# Ranking minibinder variants against a DUF3836 protein

Our target is a DUF3836 domain-containing protein from Bacteroidaceae. Its site combines a beta sheet, which offers both an edge and a face, with a helical stretch near the N-terminus.

Here is the target sequence: MKTMNLKKAASVMVLASVATVMSAQTPEKLFNDELAGKRVTVREVCAKTDMGYVKSVRSEMVYSDKGELQSKDIYRWNETSQSWKLSRSYDYAAEGIRFTDYER

We start from a 78-residue minibinder with one strand and three helices: QRTYFVKVKREHRGLANQVFDYFDMLPPKEQRKAINELIKQLRKQLRKLRVKDKKLRKNTKAEIKGAIAVLKALKASL

In silico complex, binder last:
């Protein structure tokens, strides 16, 4: 396991500002959400194409008893296998966020 | 598989998640392009930074450099 540490917590605010601007330019997407109370536990994202909406990304979230995000798994739709393939997982720790990338 | 760690204050976890969500919604090819363009823009901001207050300037430079480092880590994961 290789771990890369980034020391600047404030860097996230700069990223969030720029990412917000970039998100305003994102092509239309459809979200299909599953909730547990007010918390989204599953989000499936469909992307708009010339042929209609196609499966793209599925996110699965786990929360603490206090409602704080503990982990998130990101799956991508693989057209060849016609299945969701785990692409990335996040673990939200006290001092930061650990994420794992999986082979495509 | 590779594991990465990003140091994030607890109060910024939501914003960090929004950043990751933005990139995760893009196909990998488009992620690479978006990350490269964002790094390019951040490097321009770093070069053109004009803040009179020394403490604020130092902190802003550190934030931009940190953001570039996070983006490079994300790019390497692709």
């Amino acid at each position: 396991m290789k771990t890369m540490n980034l020391k600047k917590a404030a860097s996230v605010m700069v990223l969030a500002s720029v990412a917000t601007v970039m998100s305003a330019q994102t092509p239309e997407k459809l979200f299909n959400d599953e909730l547990a109370g007010k918390r989204v536990t599953v989000r499936e994202v469909c992307a708009k194409t010339d042929m209609g909406y196609v499966k793209s990304v599925r996110s699965e979230m786990v929360y603490s008893d206090k409602g704080e995000l503990q982990s998130k798994d990101i799956y991508r739709w693989n057209e060849t296998s016609q299945s969701w393939k785990l692409s990335r997982s996040y673990d939200y720790a006290a001092e930061g966020i650990r994420f794992t990338d999986y082979e495509r | 598989q590779r594991t990465y760690f990003v140091k994030v204050k607890r109060e910024h976890r939501g914003l960090a998640n929004q950043v990751f969500d933005y990139f995760d919604m893009l196909p990998p090819k488009e992620q690479r392009k978006a990350i490269n363009e964002l790094i390019k823009q951040l490097r321009k901001q770093l070069r053109k930074l004009r803040v009179k207050d020394k403490k604020l300037r130092k902190n802003t430079k550190a934030e931009i450099k940190g953001a570039i480092a996070v983006l490079k880590a994300l790019k390497a994961s692709l």

All structures and effects on binding here come from a prediction model, so take them as presumably sensible guesses rather than measurements. Each design mutates the best binder so far, which we call the parent sequence.

1. We begin with arginine 13 to serine, in the binder's first helix. The arginine hydrogen-bonds to the backbone of target Ala93 and rests against Ala94. The design ranks about the same, so the parent sequence stays. Serine only grazes target Tyr92 and Ile97, which suggests that the arginine's contacts add little.

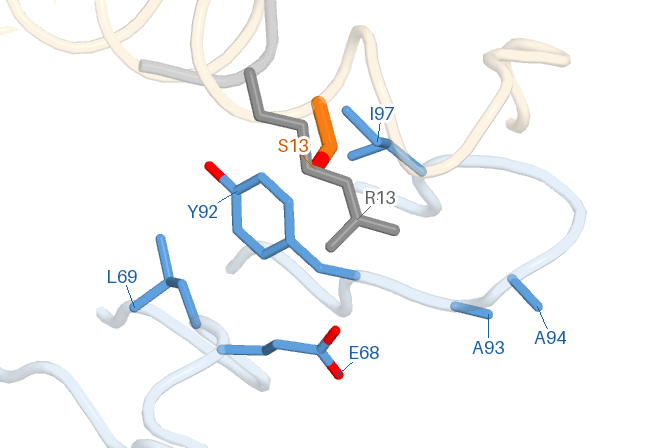
Arginine 13 to serine near target Tyr92, Ala93 and Ala94, with the old side chain gray, the new one orange and target residues blue. Each close-up shows one of several predicted models, with close polar atoms joined by dashes; the description keeps to bonds found in a majority of the models.

2. Further along that helix, we change tyrosine 22 to phenylalanine. The tyrosine lies against target Met22. Predicted affinity holds steady, and we keep the parent sequence. The new ring touches target Val21 as well as Met22, so the hydroxyl seems dispensable.

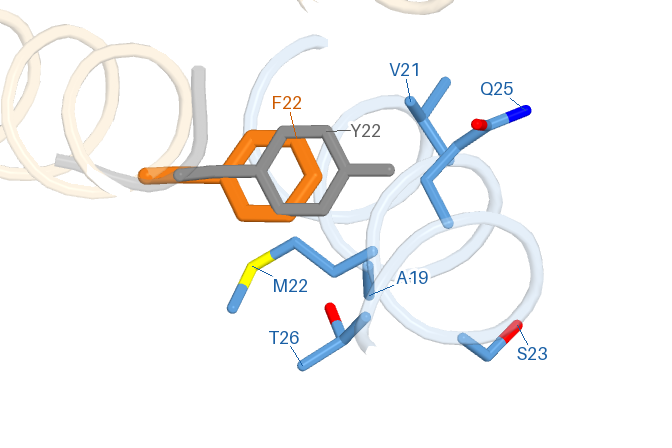
Tyrosine 22 to phenylalanine, with target Val21, Met22 and Gln25.

3. At the same spot beside target Met22, we try tyrosine 22 to histidine. This design comes out ahead in the prediction and becomes the parent sequence. Histidine keeps that contact and hydrogen-bonds to target Gln25, as does the backbone of binder Ala34. A ring with polar nitrogens probably suits this mix of greasy and polar neighbors.

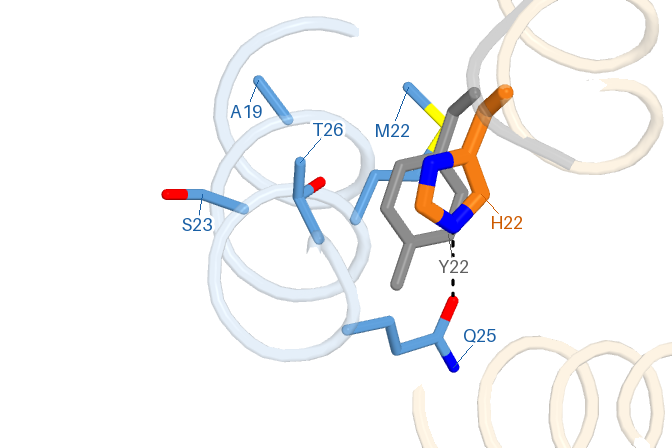
Tyrosine 22 to histidine, with target Met22 and Gln25.

4. Now take arginine 10 to glycine, in the loop after the binder's strand, where the arginine forms a salt bridge with target Glu68. Predicted affinity decreases, so the arginine stays. Glycine makes no lasting contact, and both the missing charge and a floppier loop could contribute.

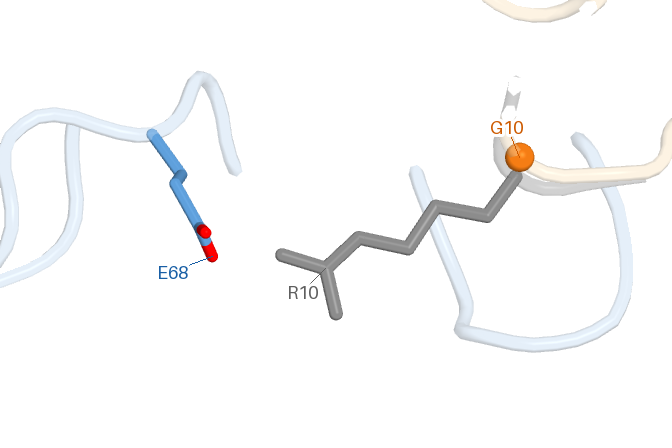
Arginine 10 to glycine, opposite target Glu68.

5. Here we combine tyrosine 4 to phenylalanine, phenylalanine 5 to tyrosine and arginine 13 to glutamine. On the binder's strand, Tyr4 pairs with target Phe99, and Phe5 lies along target Glu95 through Arg98. The arginine meets target Tyr92 and Ala93. The design ranks better, and all three mutations enter the parent sequence. The rings keep most of their contacts, while glutamine holds the Ala93 backbone and reaches target Ile97. Binder Val8 and Arg10 gain backbone hydrogen bonds to target Gly96 and Ala94. Longer pairing may explain the gain, but we cannot credit any single mutation.

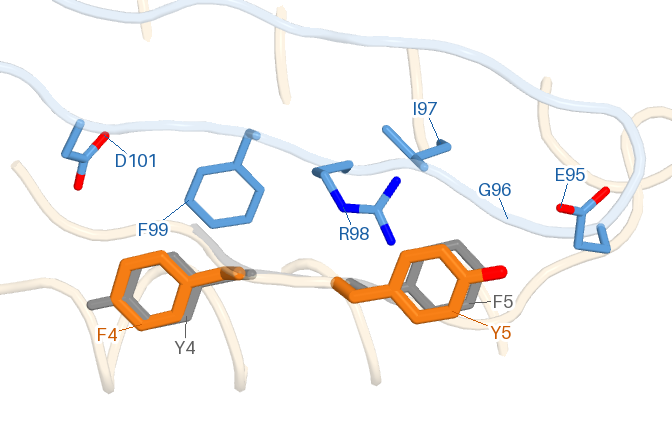
Tyrosine 4 to phenylalanine and phenylalanine 5 to tyrosine, along target Glu95 through Phe99.

6. Next come phenylalanine 23 to arginine, leucine 26 to tyrosine and leucine 38 to alanine, across the binder's first two helices and their connecting loop. Binder Phe23 skims target Arg76, the Leu26 backbone hydrogen-bonds to it, and Leu38 sits against target Val21 and Met22. The design is predicted to bind far worse and is dropped. The new arginine lies near the like charge of target Arg88, the tyrosine trades Arg76 for target Thr26, Pro27 and Lys29, and the alanine hardly reaches the target helix. Repulsion, a rearranged loop and lost packing are all plausible causes.

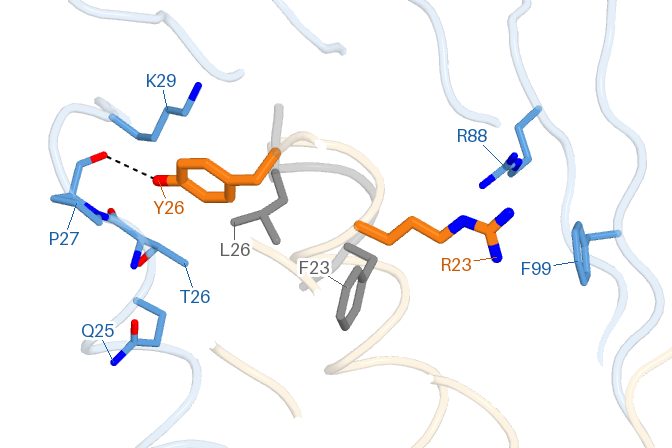
Leucine 26 to tyrosine and phenylalanine 23 to arginine, with target Thr26, Pro27, Lys29 and Arg88.

7. Consider valine 19 to asparagine, where the binder's first helix touches target Met22. This one falls behind in the prediction, and we keep valine. The binder shifts, asparagine settles against target Ala19, and binder His22 loses its hydrogen bond to target Gln25. A polar amide probably fits this hydrophobic patch poorly.

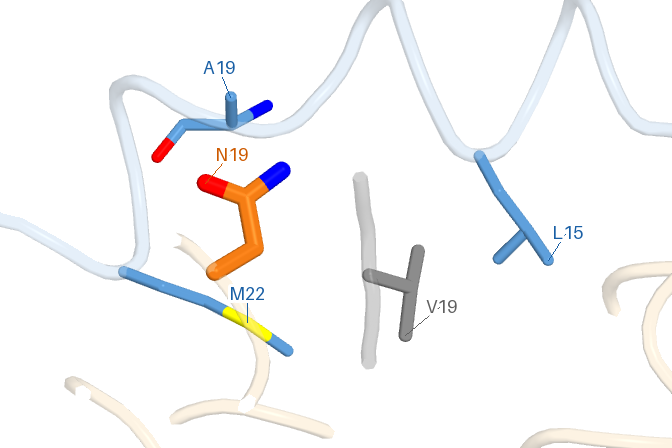
Valine 19 to asparagine near target Leu15, Ala19 and Met22, with the old binder laid onto the new pose.

8. Back on the strand, we change phenylalanine 4 to tryptophan. The phenylalanine meets target Phe99 through both backbone and ring. The ranking is essentially unchanged, so the parent sequence stands. Tryptophan keeps those contacts and also touches target Asp101, but the extra ring surface apparently buys little.

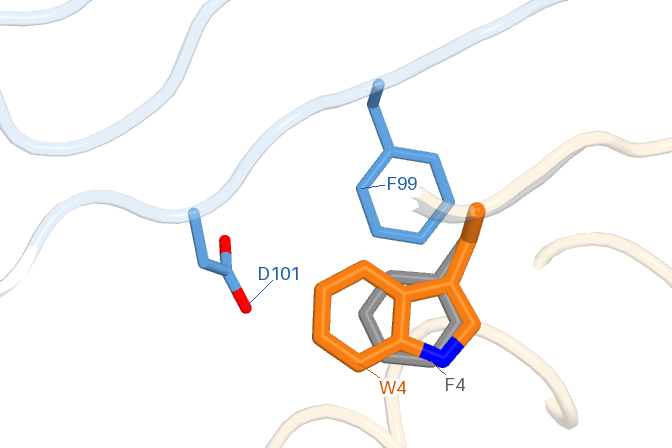
Phenylalanine 4 to tryptophan, beside target Phe99 and Asp101.

9. We turn to phenylalanine 20 to isoleucine, in the first helix. The ring lies on the target's sheet, against Tyr90, Ile97 and Phe99. Predicted affinity increases, and this becomes the parent sequence. Isoleucine contacts target Tyr90 and Tyr92, while binder Leu74 now reaches target Arg88 and Tyr90. The smaller side chain may let the helices settle more snugly onto the sheet.

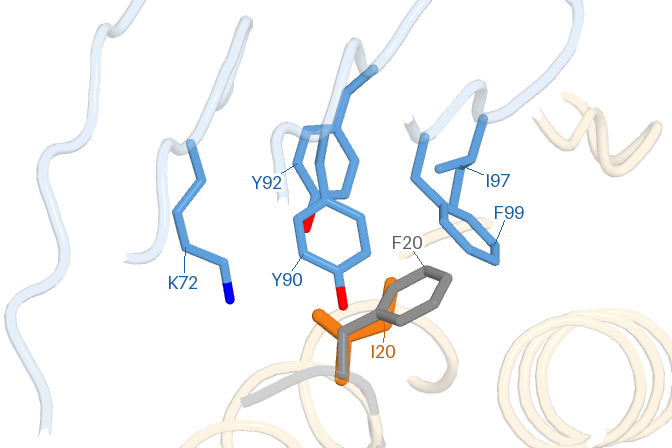
Phenylalanine 20 to isoleucine, among target Tyr90, Tyr92, Ile97 and Phe99.

10. This design has a mutation in each helix: isoleucine 20 to tryptophan, leucine 42 to valine and threonine 60 to isoleucine. The first site touches target Tyr90 and Tyr92, the second Val18 and the third Ala10. It ranks far worse, and none is kept. Valine still meets Val18, and binder Ile60 adds target Met13. Tryptophan takes up the earlier phenylalanine's contacts, while binder Arg10 loses contacts with the target's loops. Bulk at position 20 is a reasonable suspect, though this design does not isolate it.

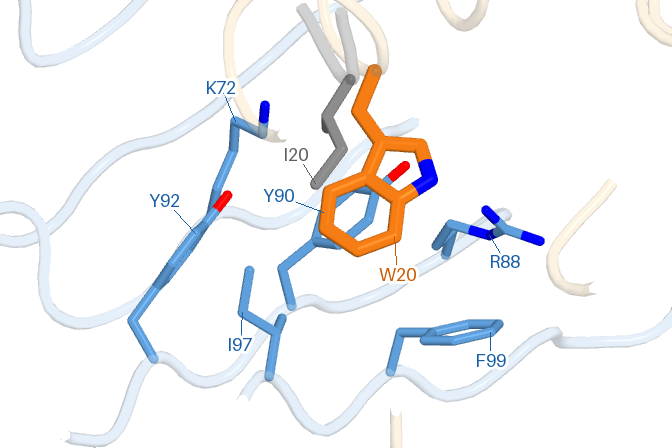
Isoleucine 20 to tryptophan, among target Tyr90, Tyr92, Ile97 and Phe99.

11. What about aspartate 24 to leucine, in the first helix? The aspartate forms a salt bridge with target Arg88, hydrogen-bonds to Tyr90 and Arg76, and touches Ile74. The prediction comes out level, so aspartate stays. Leucine retains only the Ile74 contact. Gains elsewhere may compensate, but the contacts do not clearly explain the tie.

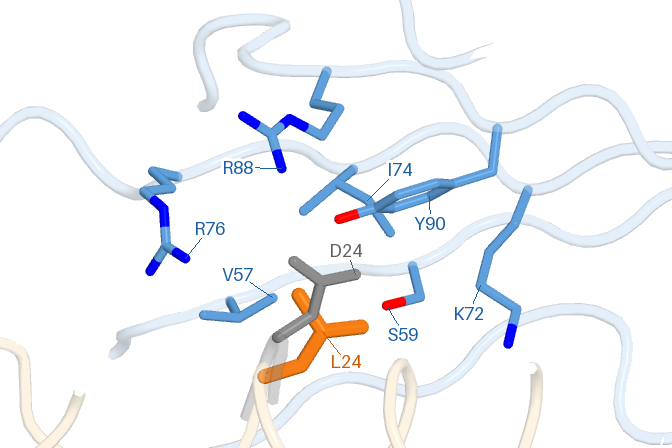
Aspartate 24 to leucine, with target Ile74, Arg76, Arg88 and Tyr90.

12. Now we group tyrosine 5 to phenylalanine, phenylalanine 23 to isoleucine and leucine 26 to valine. The tyrosine lines the target's edge strand and bonds to its Glu95 backbone, the phenylalanine brushes target Arg88 and Tyr90, and the leucine's backbone bonds to target Arg76. Predicted binding is similar, and the parent sequence remains. The ring at position 5 loses its hydrogen bond, and isoleucine finds no stable partner. The strand packing and the Arg76 bond survive, which may be enough.

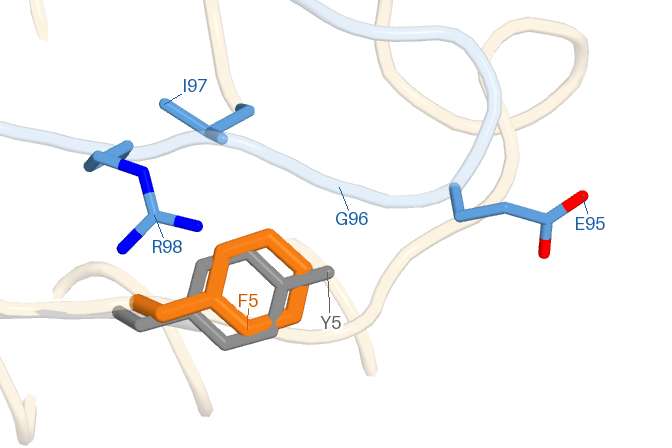
Tyrosine 5 to phenylalanine, along target Glu95 through Arg98.

13. In the third helix, we try leucine 56 to methionine. The leucine rests against target Leu6, Lys7 and Ala10. This design ranks alongside the parent sequence and is not adopted. Methionine touches the same residues, as we might expect of a similar hydrophobic side chain.

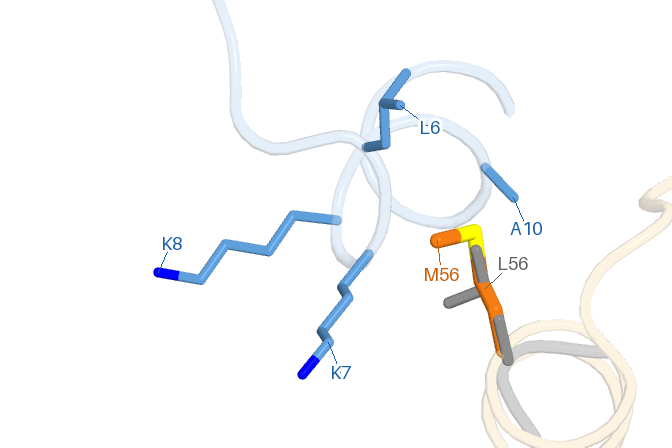
Leucine 56 to methionine, by target Leu6, Lys7 and Ala10.

14. Take asparagine 17 to aspartate, proline 28 to threonine and alanine 73 to isoleucine, one in each helix. The old residues contact target Tyr92, Arg76 and Phe99, respectively. Predicted affinity hardly moves, and we retain the parent sequence. Aspartate adds a salt bridge to target Lys72, threonine loosens the Arg76 contact, and isoleucine stays on Phe99. The effects may cancel, or each may be small.

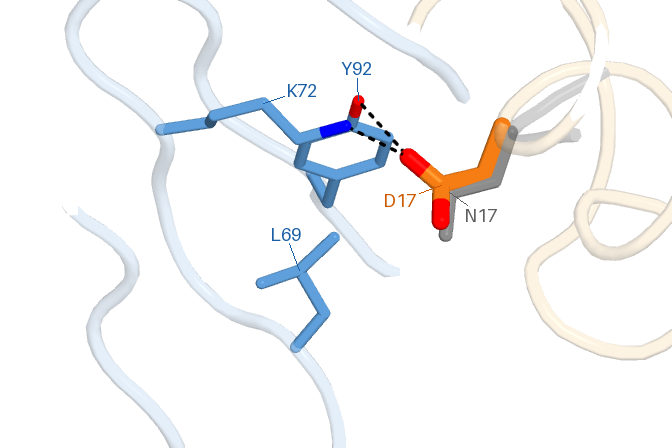
Asparagine 17 to aspartate, with target Lys72 and Tyr92.

15. We return to the contact with target Leu6, Lys7 and Ala10, changing leucine 56 to aspartate. The two designs rank about equally, so leucine stays. Aspartate gives up that packing and only brushes target Lys8, suggesting that this contact carries little weight.

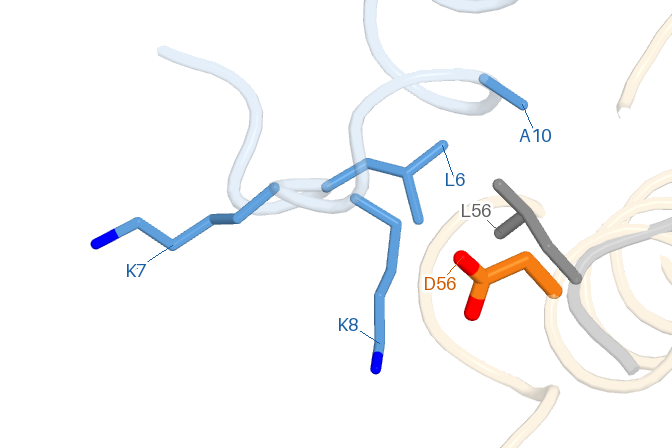
Leucine 56 to aspartate, by target Leu6, Lys7, Lys8 and Ala10.

16. Here are arginine 2 to tyrosine, proline 28 to glutamate and leucine 56 to tryptophan. The arginine pairs its backbone with target Asp101, the proline touches target Arg76, and the leucine meets target Leu6, Lys7 and Ala10. The prediction shows no real difference, and nothing carries forward. Tyrosine keeps the pairing, glutamate forms a salt bridge with Arg76, and tryptophan spreads to target Asn5 and Ser11. These additions may be too exposed to water to help.

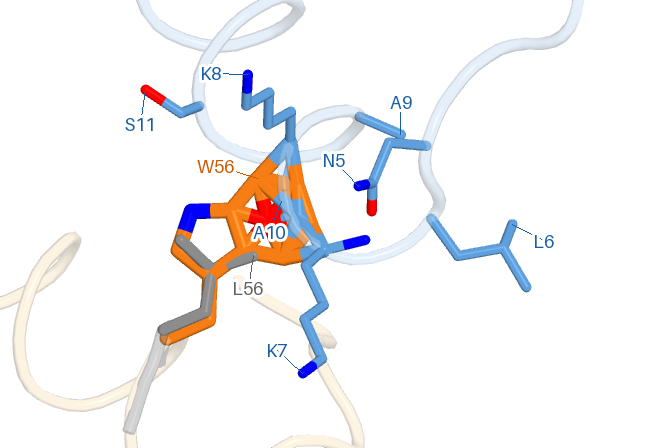
Leucine 56 to tryptophan, along target Asn5 through Ser11.

17. We combine glutamine 1 to serine, lysine 7 to proline and glutamine 13 to glutamate. Binder Gln1 touches target Thr100 and Tyr102, binder Lys7 skims target Glu95 and Gly96, and binder Gln13 meets target Ala93 and Ile97. The design is predicted to bind about as well, leaving the parent sequence in place. Serine keeps Tyr102, proline remains marginal, and glutamate loses the Ala93 hydrogen bond. None of the old side chains appears essential.

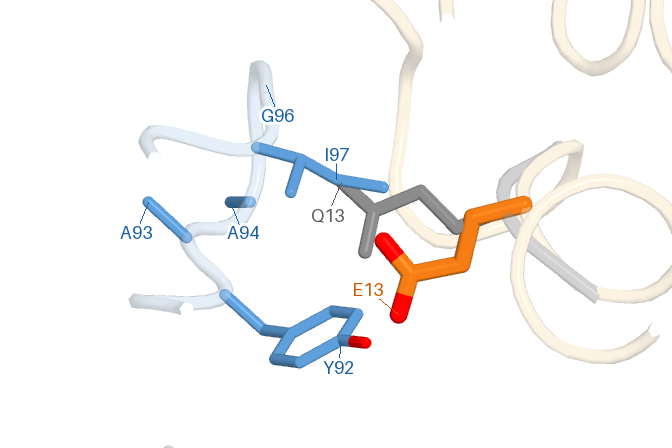
Glutamine 13 to glutamate, near target Tyr92, Ala93 and Ile97.

Our best overall is design 9, which ranks far better than the start and has a confidently predicted interface. This binder carries Phe4, Tyr5, Gln13, Ile20 and His22.

Here is its sequence: QRTFYVKVKREHQGLANQVIDHFDMLPPKEQRKAINELIKQLRKQLRKLRVKDKKLRKNTKAEIKGAIAVLKALKASL

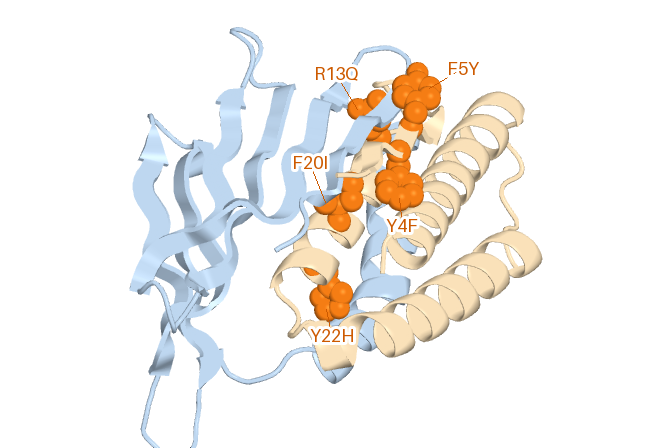
The whole final complex, with the target pale blue, the binder pale orange and side chains that differ from the start as orange spheres.

So what does this target want? The predictions favor a binder strand paired with target Glu95 through Asp101, with aromatic rings at binder positions 4 and 5, followed by Arg10 reaching target Glu68. In the binder's first helix, they favor compact, hydrophobic Ile20 against target Tyr90 and Tyr92, nonpolar Val19, and His22, which both touches target Met22 and hydrogen-bonds to Gln25.

Binder positions 13 and 56 look permissive, and an added salt bridge does not guarantee a better rank. The predictions argue against glycine at binder position 10, a polar amide at 19 and large rings at 20. Less certainly, because these mutations come only as a group, they warn against a positive charge at 23, a bulky ring at 26 and a trimmed side chain at 38.